# Antibody Fv substitutions against S-adenosylmethionine decarboxylase

Target, bacterial S-adenosylmethionine decarboxylase: MTKNQTSQELILNLYNCSLEVVSSKEKIQEFVDLLCPLIEMKKYGPLRIERFGQKSLFGEGYSFLQFIETSSVTGHLIEINEPKAYINIFSCQHFNAIKAAKFTKEFFKAKRIRKKIIYR

Starting Fv, with heavy and light chains each numbered sequentially: VH: QVQLVQSGAEVKKPGASVKVSCKASGYTFVIYLIHWVRQAPGQGLEWIGKIRSDGKLKHFNQKFEDRATLTVDRSTSTVYMELSSLRSEDTAVYYCAKQEGDDLLYWGQGTTVTVSS VL: DIQMTQSPSSLSASVGDRVTITCRTSGNVHNDLAWYQQKPGKAPKLLIYNAKYLADAVPSRFSGSGSGTDYTLTISSLQPEDFATYYCQHAYSHRWTFGGGTKVEIK

In silico complex, binder last:
Amino acid sequence: MTKNQTSQELILNLYNCSLEVVSSKEKIQEFVDLLCPLIEMKKYGPLRIERFGQKSLFGEGYSFLQFIETSSVTGHLIEINEPKAYINIFSCQHFNAIKAAKFTKEFFKAKRIRKKIIYR
Amino acid sequence: QVQLVQSGAEVKKPGASVKVSCKASGYTFVIYLIHWVRQAPGQGLEWIGKIRSDGKLKHFNQKFEDRATLTVDRSTSTVYMELSSLRSEDTAVYYCAKQEGDDLLYWGQGTTVTVSS
Amino acid sequence: DIQMTQSPSSLSASVGDRVTITCRTSGNVHNDLAWYQQKPGKAPKLLIYNAKYLADAVPSRFSGSGSGTDYTLTISSLQPEDFATYYCQHAYSHRWTFGGGTKVEIK
């Protein structure tokens, strides 16, 4: 099994994010619009962003889903206490996960990131 | 049921400041967003700004950034809007409104602020 | 900041007429657009959210449509209680903007 023949998933936990970024639909749209070309992926359809969780332990926050022709990008953003982002990038093909992780950390201004790359 | 109760009408002279309160009740979470919107006589709605109930997120219409202050008293669930350096064109009804999702679903009764010499 | 332009600023119509109000935005708001109704002396009331969905208890004669920078509120059969001023509003960015309003008068 080679990396070029295996579907790839990048799992990102971002800690101490910018509240201004995680709480902005405009910033979430910008993130997806910049990420996709960066990792050479073409969006399919519009980004869906929803705000809910009023009754959850994490409070109200944004979640998003972007279909990509072979793939998807999803995220769940947390605004209370220490702002956080949980982001998954799945592709049926190889992508530059190191570049994606670096860009994502910088975009959300996270002080700490945990990443995991899974080959499926 | 969510309720927003605002402080009473104010009459002010030009150059003064006004502080309007908005007390929120009838919900189970301590974190919420309160917006302020004003309406001058015969005019449209004008968004002033928003504040999160823990004070950690504040944004303002650029027109008001230098004169508007938003604060919160978490112990009483009360948000305050202060507008300084008042002018006659600041005469308006001032509303607070609570954000649910991305919409202003609950509104206060409004506070009339009159600025006259 | 995203500017909101409503048209017309006012209109007169008869009971039963189809009424259309438009809202144009200076930048794409990605369907993050609400419509509010305001009657004299009252706080605004949410009618439409996310461009096309009816708020609770809003009559089905109201509908919203559009995308990108062009949005429309339609009242399919105007009723006497529909005389009011209507406002569009976006929440796409942290700084929100209302349209200038459309006053609907019933003959």
């Amino acid at each position: 099994m080679t990396k070029n023949q295996t579907s790839q998933e990048l799992i990102l936990n971002l800690y101490n994010c910018s509240l201004e970024v995680v709480s902005s639909k405009e910033k979430i749209q910008e993130f997806v619009d910049l990420l996709c070309p960066l990792i050479e992926m073409k969006k399919y359809g519009p980004l869906r962003i929803e705000r809910f969780g009023q009754k959850s332990l994490f409070g109200e926050g944004y979640s998003f889903l972007q279909f990509i022709e072979t793939s998807s990008v999803t995220g769940h953003l947390i605004e209370i206490n220490e702002p956080k982002a949980y982001i998954n990038i799945f592709s049926c093909q190889h992508f530059n996960a190191i570049k994606a992780a670096k860009f994502t950390k910088e975009f959300f201004k996270a002080k700490r990131i945990r990443k995991k790359i899974i080959y499926r | 049921q969510v309720q927003l109760v605002q402080s009473g009408a104010e009459v002010k002279k030009p150059g003064a400041s006004v502080k309007v309160s908005c007390k929120a009740s009838g919900y189970t979470f301590v974190i919420y967003l309160i917006h302020w919107v004003r309406q001058a006589p015969g005019q449209g709605l004008e968004w002033i700004g928003k504040i999160r109930s823990d004070g950690k997120l504040k944004h303002f219409n650029q027109k008001f950034e230098d004169r508007a202050t938003l604060t919160v008293d978490r112990s009483t669930s009360t948000v305050y809007m202060e507008l300084s350096s008042l002018r006659s064109e600041d005469t308006a009804v001032y509303y607070c409104a609570k954000q649910e999702g991305d919409d202003l679903l609950y509104w206060g009764q409004g506070t009339t602020v009159t600025v006259s010499s | 900041d995203i500017q909101m332009t409503q048209s017309p600023s006012s209109l007169s119509a008869s009971v039963g007429d189809r009424v259309t109000i438009t809202c144009r935005t200076s930048g794409n708001v990605h369907n993050d657009l609400a419509w509010y109704q305001q009657k004299p002396g009252k706080a605004p009331k949410l009618l439409i959210y996310n461009a096309k969905y009816l708020a609770d208890a809003v009559p089905s004669r109201f509908s919203g449509s559009g995308s990108g920078t062009d949005y429309t509120l339609t009242i399919s059969s105007l009723q006497p209680e529909d005389f009011a001023t209507y406002y569009c509003q976006h929440a796409y960015s942290h700084r929100w903007t209302f349209g200038g309003g459309t006053k609907v008068e019933i003959k």

All structures and binding effects here are computed, and only experiments could confirm them.

## Trial 1: light A91Y

Light A91 in CDR-L3, which only grazes target K25, becomes tyrosine. The variant is predicted to bind far more weakly than the starting design, which is kept. The complex cannot be modelled with confidence, so new contacts are unknown. There may be no room for a large ring here.

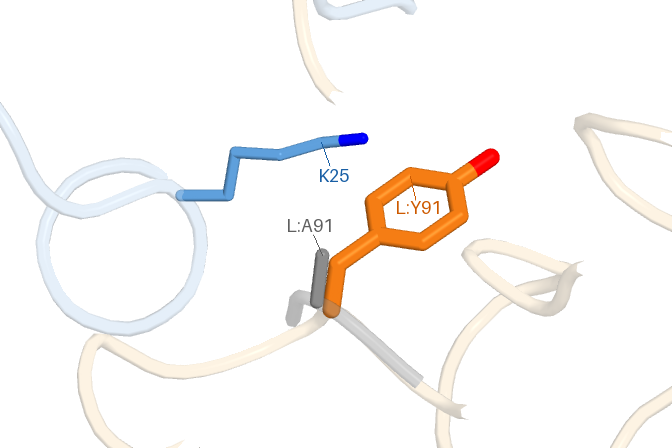
Light A91Y overlaid on the earlier pose near target K25, with the old side chain gray, the new one orange and the target residue blue. Dashes in these pictures mark polar contacts in a single prediction; the discussion ignores those that don't recur across predictions.

## Trial 2: light H30L

Leucine replaces light H30, a CDR-L1 residue resting against target Q29. Predicted binding is about the same, and histidine stays. The leucine meets target L47 instead, while heavy R52 loses its salt bridge to target E79 and some packing appears elsewhere. These shifts may cancel out.

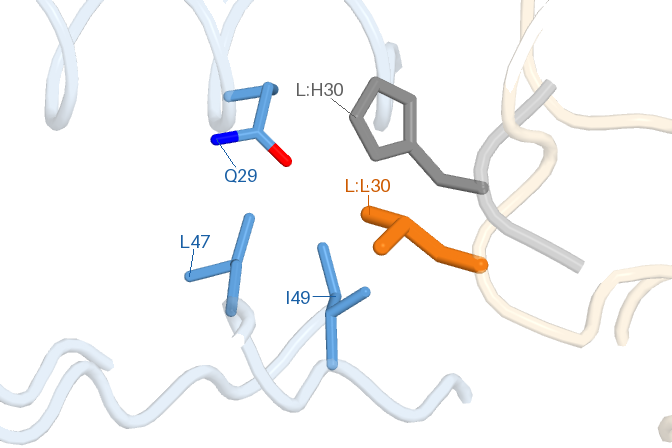
Light H30L with target Q29, L47 and I49.

## Trial 3: heavy R52H

Heavy R52 in CDR-H2 forms a salt bridge with target E79 and hydrogen-bonds to its backbone. With histidine here, the design comes out ahead in the prediction and becomes the best design so far.

The histidine hydrogen-bonds to target E79 without a salt bridge. Heavy L57 gains packing against target E20, and heavy F29 loses target K55. A compact polar side chain may fit this loop better than a long charged one.

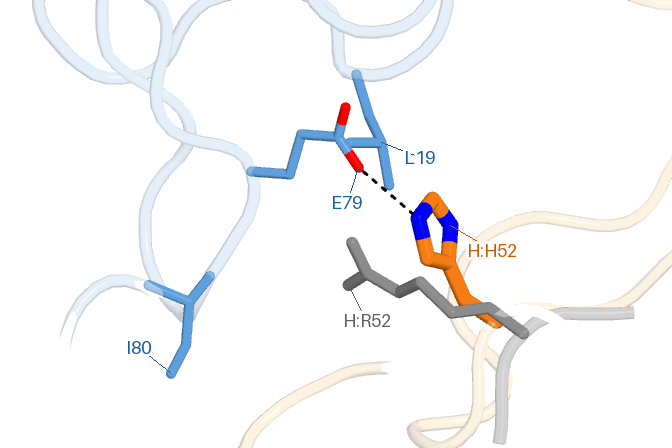
Heavy R52H with target L19, E79 and I80.

## Trial 4: heavy L57K, heavy E100Y and light S93Y

Lysine replaces heavy L57 in CDR-H2, which lies against target L19 and E20. Tyrosines replace heavy E100 in CDR-H3, which contacts target Q54, and light S93 in CDR-L3, which brushes target E26.

The combination falls far behind in the prediction and is dropped. No reliable pose emerges. Charge beside a target leucine or crowding by either ring could be responsible, but the effects cannot be separated.

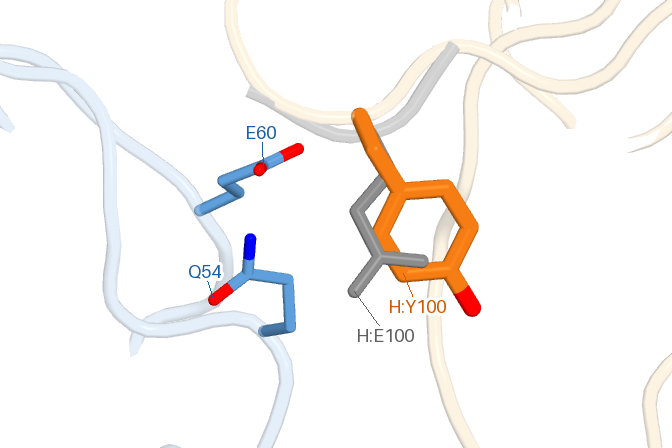
Heavy E100Y overlaid on the earlier pose, with target Q54 and E60.

## Trial 5: heavy V30I

Heavy V30 in CDR-H1, just within reach of target S56 and I80, becomes isoleucine. This design is predicted to bind more tightly, and the substitution is carried forward.

The isoleucine packs against target I80, and neighboring heavy I31 gains contact with target E79. One extra carbon probably improves the hydrophobic fit, enough to outweigh a new closeness between the negative charges of heavy E100 and target E60.

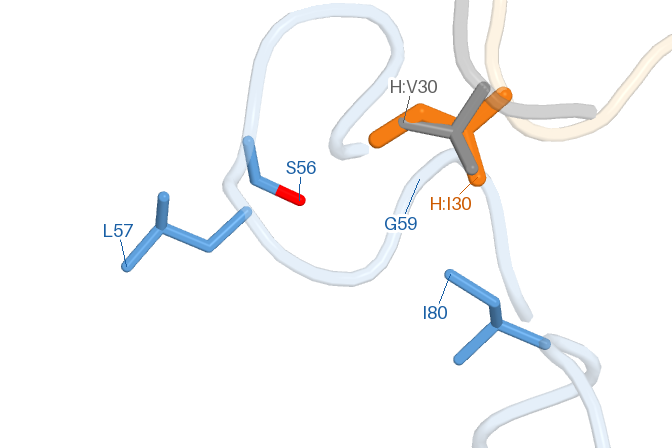
Heavy V30I with target S56, L57, G59 and I80.

## Trial 6: heavy I31V, light Y92F and light S93T

Heavy I31 in CDR-H1, packed against target G59, E79 and I80, shortens to valine. In CDR-L3, phenylalanine replaces light Y92, which lies on target K25 and E26 and shares a backbone hydrogen bond with the latter. Light S93, in faint contact with target E26, becomes threonine.

Together they come out ahead in the prediction, and all three are kept. Heavy V31 retains target G59 and I80, while heavy I30 gains target F58. Light F92 keeps the tyrosine's contacts and adds target Q29, and light T93 settles against target E26. Better packing on both the loops and the helix is a plausible cause, though no single substitution can be credited.

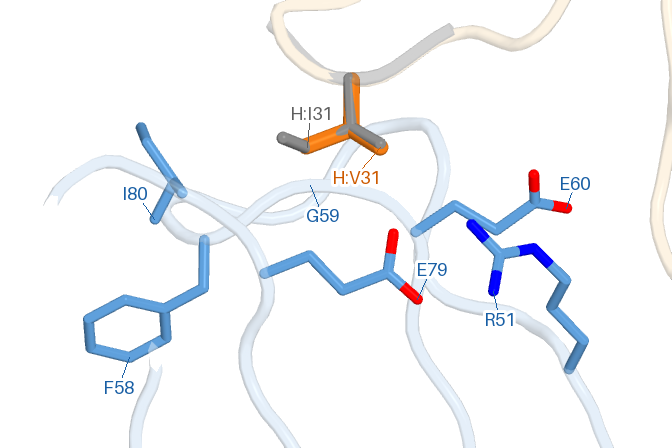
Heavy I31V with target F58, G59, E79 and I80.

## Trial 7: light F92K

Light F92, spanning target K25, E26 and Q29, changes to lysine. Predicted binding is much weaker, so phenylalanine stays.

The lysine only skims those residues, and the backbone hydrogen bond to target E26 disappears. Light H30 and heavy I30 also lose packing, although the backbone of light A91 gains a hydrogen bond to target K25. This helix seems to suit a broad ring better than a flexible positive side chain, despite the nearby glutamate.

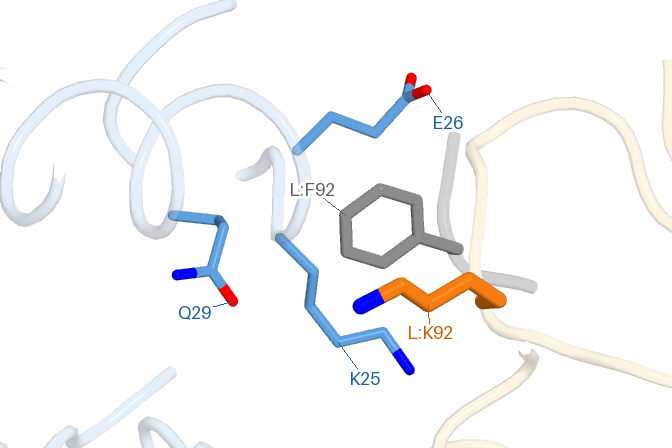
Light F92K with target K25, E26 and Q29.

## Trial 8: heavy L33F

Heavy L33 in CDR-H1 has a glancing contact with target R51 and is changed to phenylalanine. The prediction is essentially level, and leucine is retained. The ring packs against target S23 and R51, and heavy E100 is no longer close to target E60. These contacts do not explain the lack of gain.

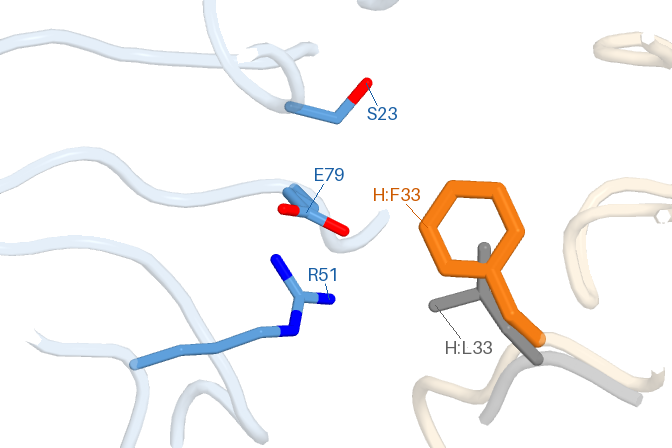
Heavy L33F with target S23, R51 and E79.

## Trial 9: heavy G101T

Threonine replaces heavy G101 in CDR-H3, whose backbone hydrogen-bonds to target E60. The variant is predicted to bind more weakly and is set aside. The hydrogen bond survives, so the contacts offer no explanation. A side chain that branches close to the backbone might strain this loop.

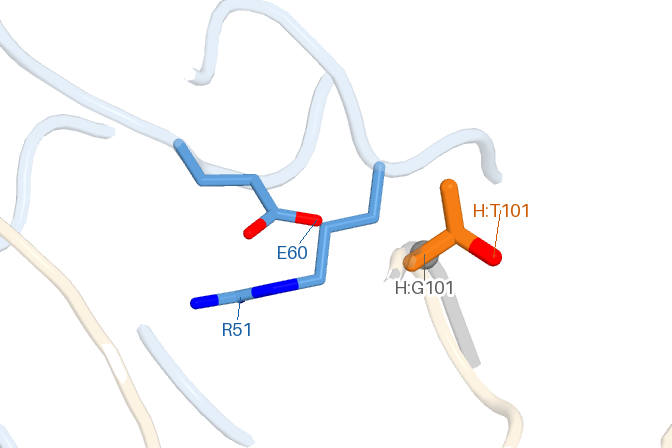
Heavy G101T with target R51 and E60.

## Trial 10: light Y53R

Light Y53 in CDR-L2, which has no consistent contact with the target, becomes arginine. Predicted binding hardly moves, and the best design so far is unchanged. The arginine just reaches target E50 without forming a salt bridge, suggesting that the position is too peripheral to matter much.

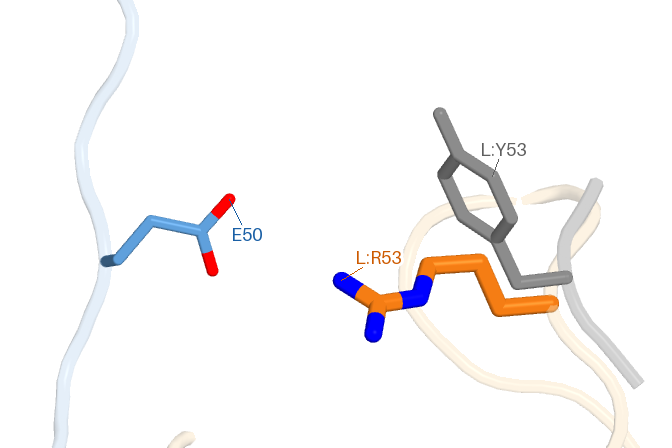
Light Y53R with target E50.

## Trial 11: light D32Y

Light D32 in CDR-L1 packs against target K25 and forms a salt bridge with it. Tyrosine in its place comes out about even in the prediction and is not adopted.

The ring keeps the packing, and the tyrosine hydrogen-bonds to the backbone of target I49. The backbone of light A91 also bonds to target K25. These additions may compensate for the lost charge pair.

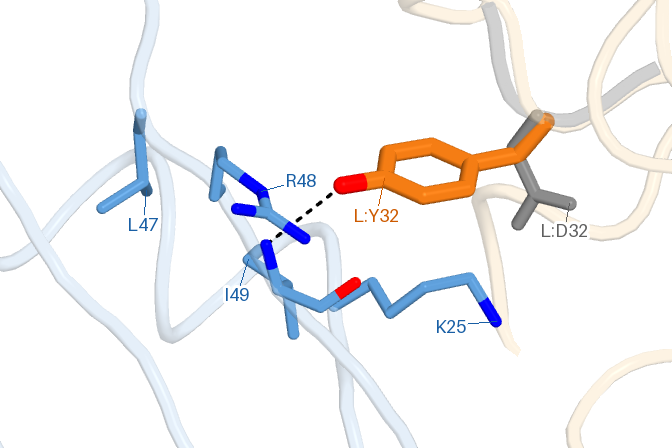
Light D32Y with target K25, L47, R48 and I49.

## Trial 12: heavy F29S

Heavy F29 in CDR-H1, resting on target Q54, is reduced to serine. The design comes out behind in the prediction, so the ring is kept.

The serine still contacts target Q54 and adds a backbone hydrogen bond to it, and heavy K98 gains a salt bridge to target E60. However, heavy I30 loses target F58 and G59, and heavy V31 also loses target G59. The ring may help position its neighbors.

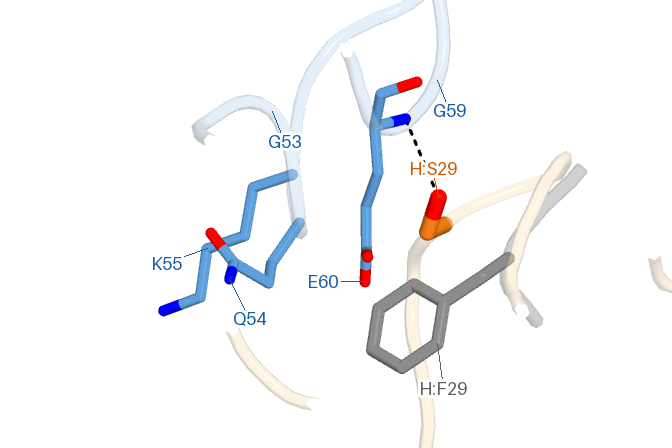
Heavy F29S with target Q54, K55, G59 and E60.

## Trial 13: heavy F29W

The same heavy F29, against target Q54, now becomes tryptophan. This variant is predicted to bind about as tightly as the best design so far, which stands.

Tryptophan only brushes target Q54, while heavy I30 loses target F58 and heavy V31 loses target G59. Serine shares those two losses, so they cannot alone explain its result. Aromatic bulk may support the loop well enough to keep heavy I30 on target G59.

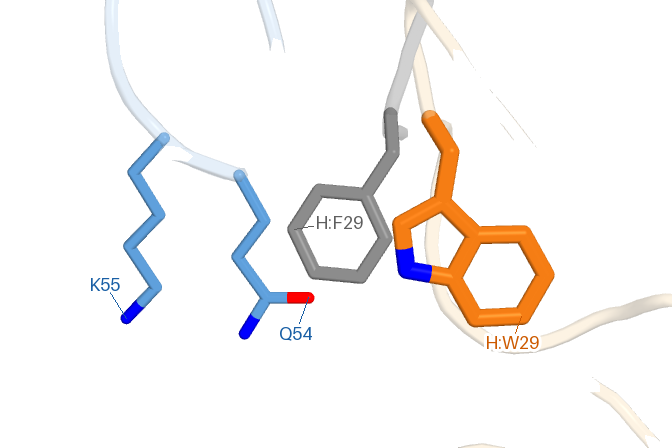
Heavy F29W with target Q54 and K55.

## Trial 14: heavy L33F, heavy G101K and light Y53R

Heavy L33, grazing target R51, becomes phenylalanine, and heavy G101, bonded through its backbone to target E60, becomes lysine. Light Y53, with no stable target partner, becomes arginine. The prediction shows no clear change, and none is carried forward.

Heavy F33 meets target S23, and light R53 skims target E50. Heavy K101 keeps the backbone bond and packs against target R51. Glycine thus seems not to be essential, and unbranched lysine may fit more easily than threonine, though the accompanying substitutions could mask a cost.

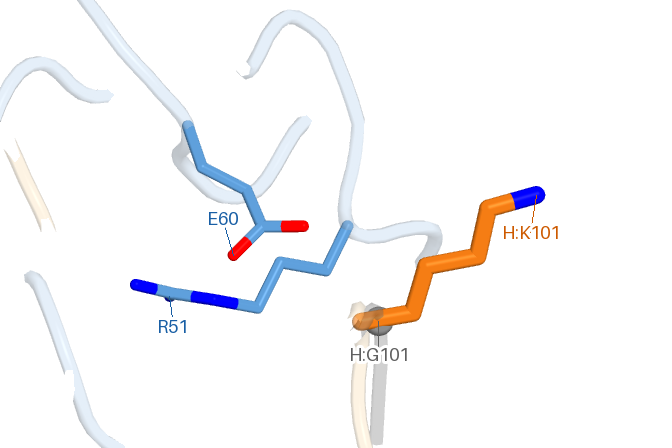
Heavy G101K with target R51 and E60.

## Trial 15: light N50S

Serine replaces light N50 in CDR-L2, which lightly touches target K25 and E50. The two designs are roughly tied in the prediction, and asparagine stays. Serine makes no lasting target contact, so the original touches probably contribute little.

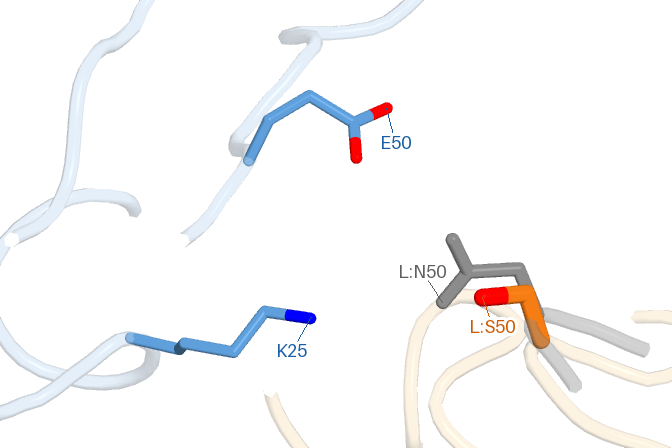
Light N50S with target K25 and E50.

## Trial 16: heavy V31K

Heavy V31, seated against target G59 and I80, changes to lysine. The variant is predicted to bind far more weakly and is discarded.

Lysine keeps only target I80. Heavy I30 loses target F58 and G59, and heavy H52 loses its packing against target L19. A long charged side chain probably disrupts this close nonpolar fit, and it finds no salt bridge with nearby target E60 or E79.

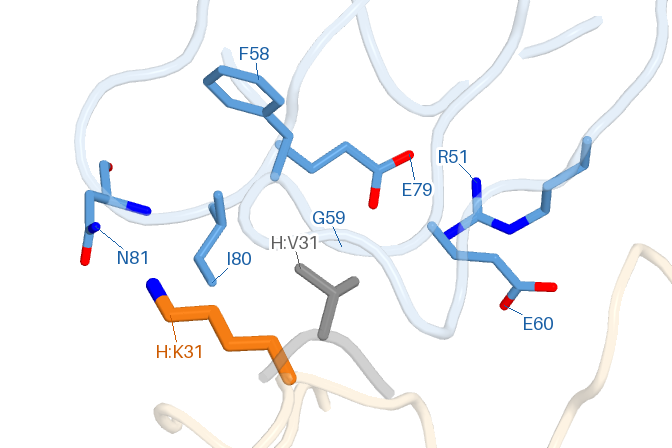
Heavy V31K with target F58, G59, E60, E79 and I80.

## The design with heavy V30I, I31V and R52H, and light Y92F and S93T

The best design overall comes from trial 6. It is predicted to bind far more tightly than the starting design, and its interface is modelled with confidence.

Final sequence: VH: QVQLVQSGAEVKKPGASVKVSCKASGYTFIVYLIHWVRQAPGQGLEWIGKIHSDGKLKHFNQKFEDRATLTVDRSTSTVYMELSSLRSEDTAVYYCAKQEGDDLLYWGQGTTVTVSS VL: DIQMTQSPSSLSASVGDRVTITCRTSGNVHNDLAWYQQKPGKAPKLLIYNAKYLADAVPSRFSGSGSGTDYTLTISSLQPEDFATYYCQHAFTHRWTFGGGTKVEIK

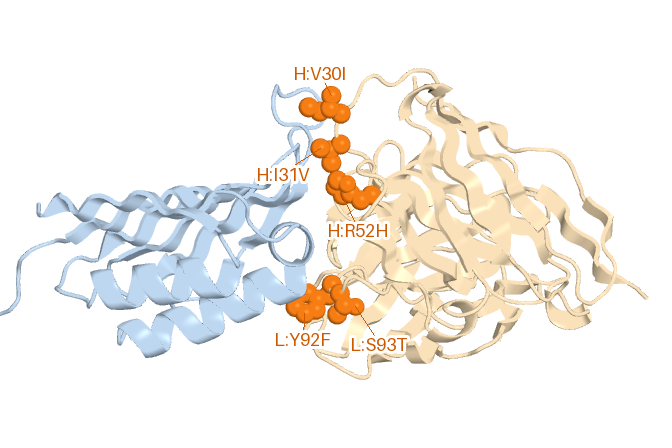
The whole final complex, with the target pale blue, the binder pale orange and side chains that differ from the start as orange spheres.

## What this target wants from a binder

The predictions favor close nonpolar packing in two places. On the target loops bearing F58, G59 and I80, they favor isoleucine at heavy 30 and a compact hydrophobic residue at heavy 31, next to an aromatic residue at heavy 29. On the target helix bearing K25, E26 and Q29, they favor an aromatic ring at light 92. Light F92, light T93 and heavy V31 are supported as an improvement only as a set.

Among polar contacts, histidine is preferred to arginine at heavy 52, facing target E79. Heavy L57, heavy H59 and light H94 cover target L19, E20, S23 and S24, while heavy D102 engages target K25 and Y62, although none of these is tested individually. Light 32 accepts aspartate or tyrosine against target K25. The substitutions tried at heavy 33 and light 30, 50 and 53 make little predicted difference.

The predictions argue against lysine at heavy 31 or light 92, tyrosine at light 91, serine at heavy 29, threonine at heavy 101, and the combination of heavy L57K, heavy E100Y and light S93Y. At the two packing sites, they favor small refinements of shape over added positive charge, even with target glutamates close by.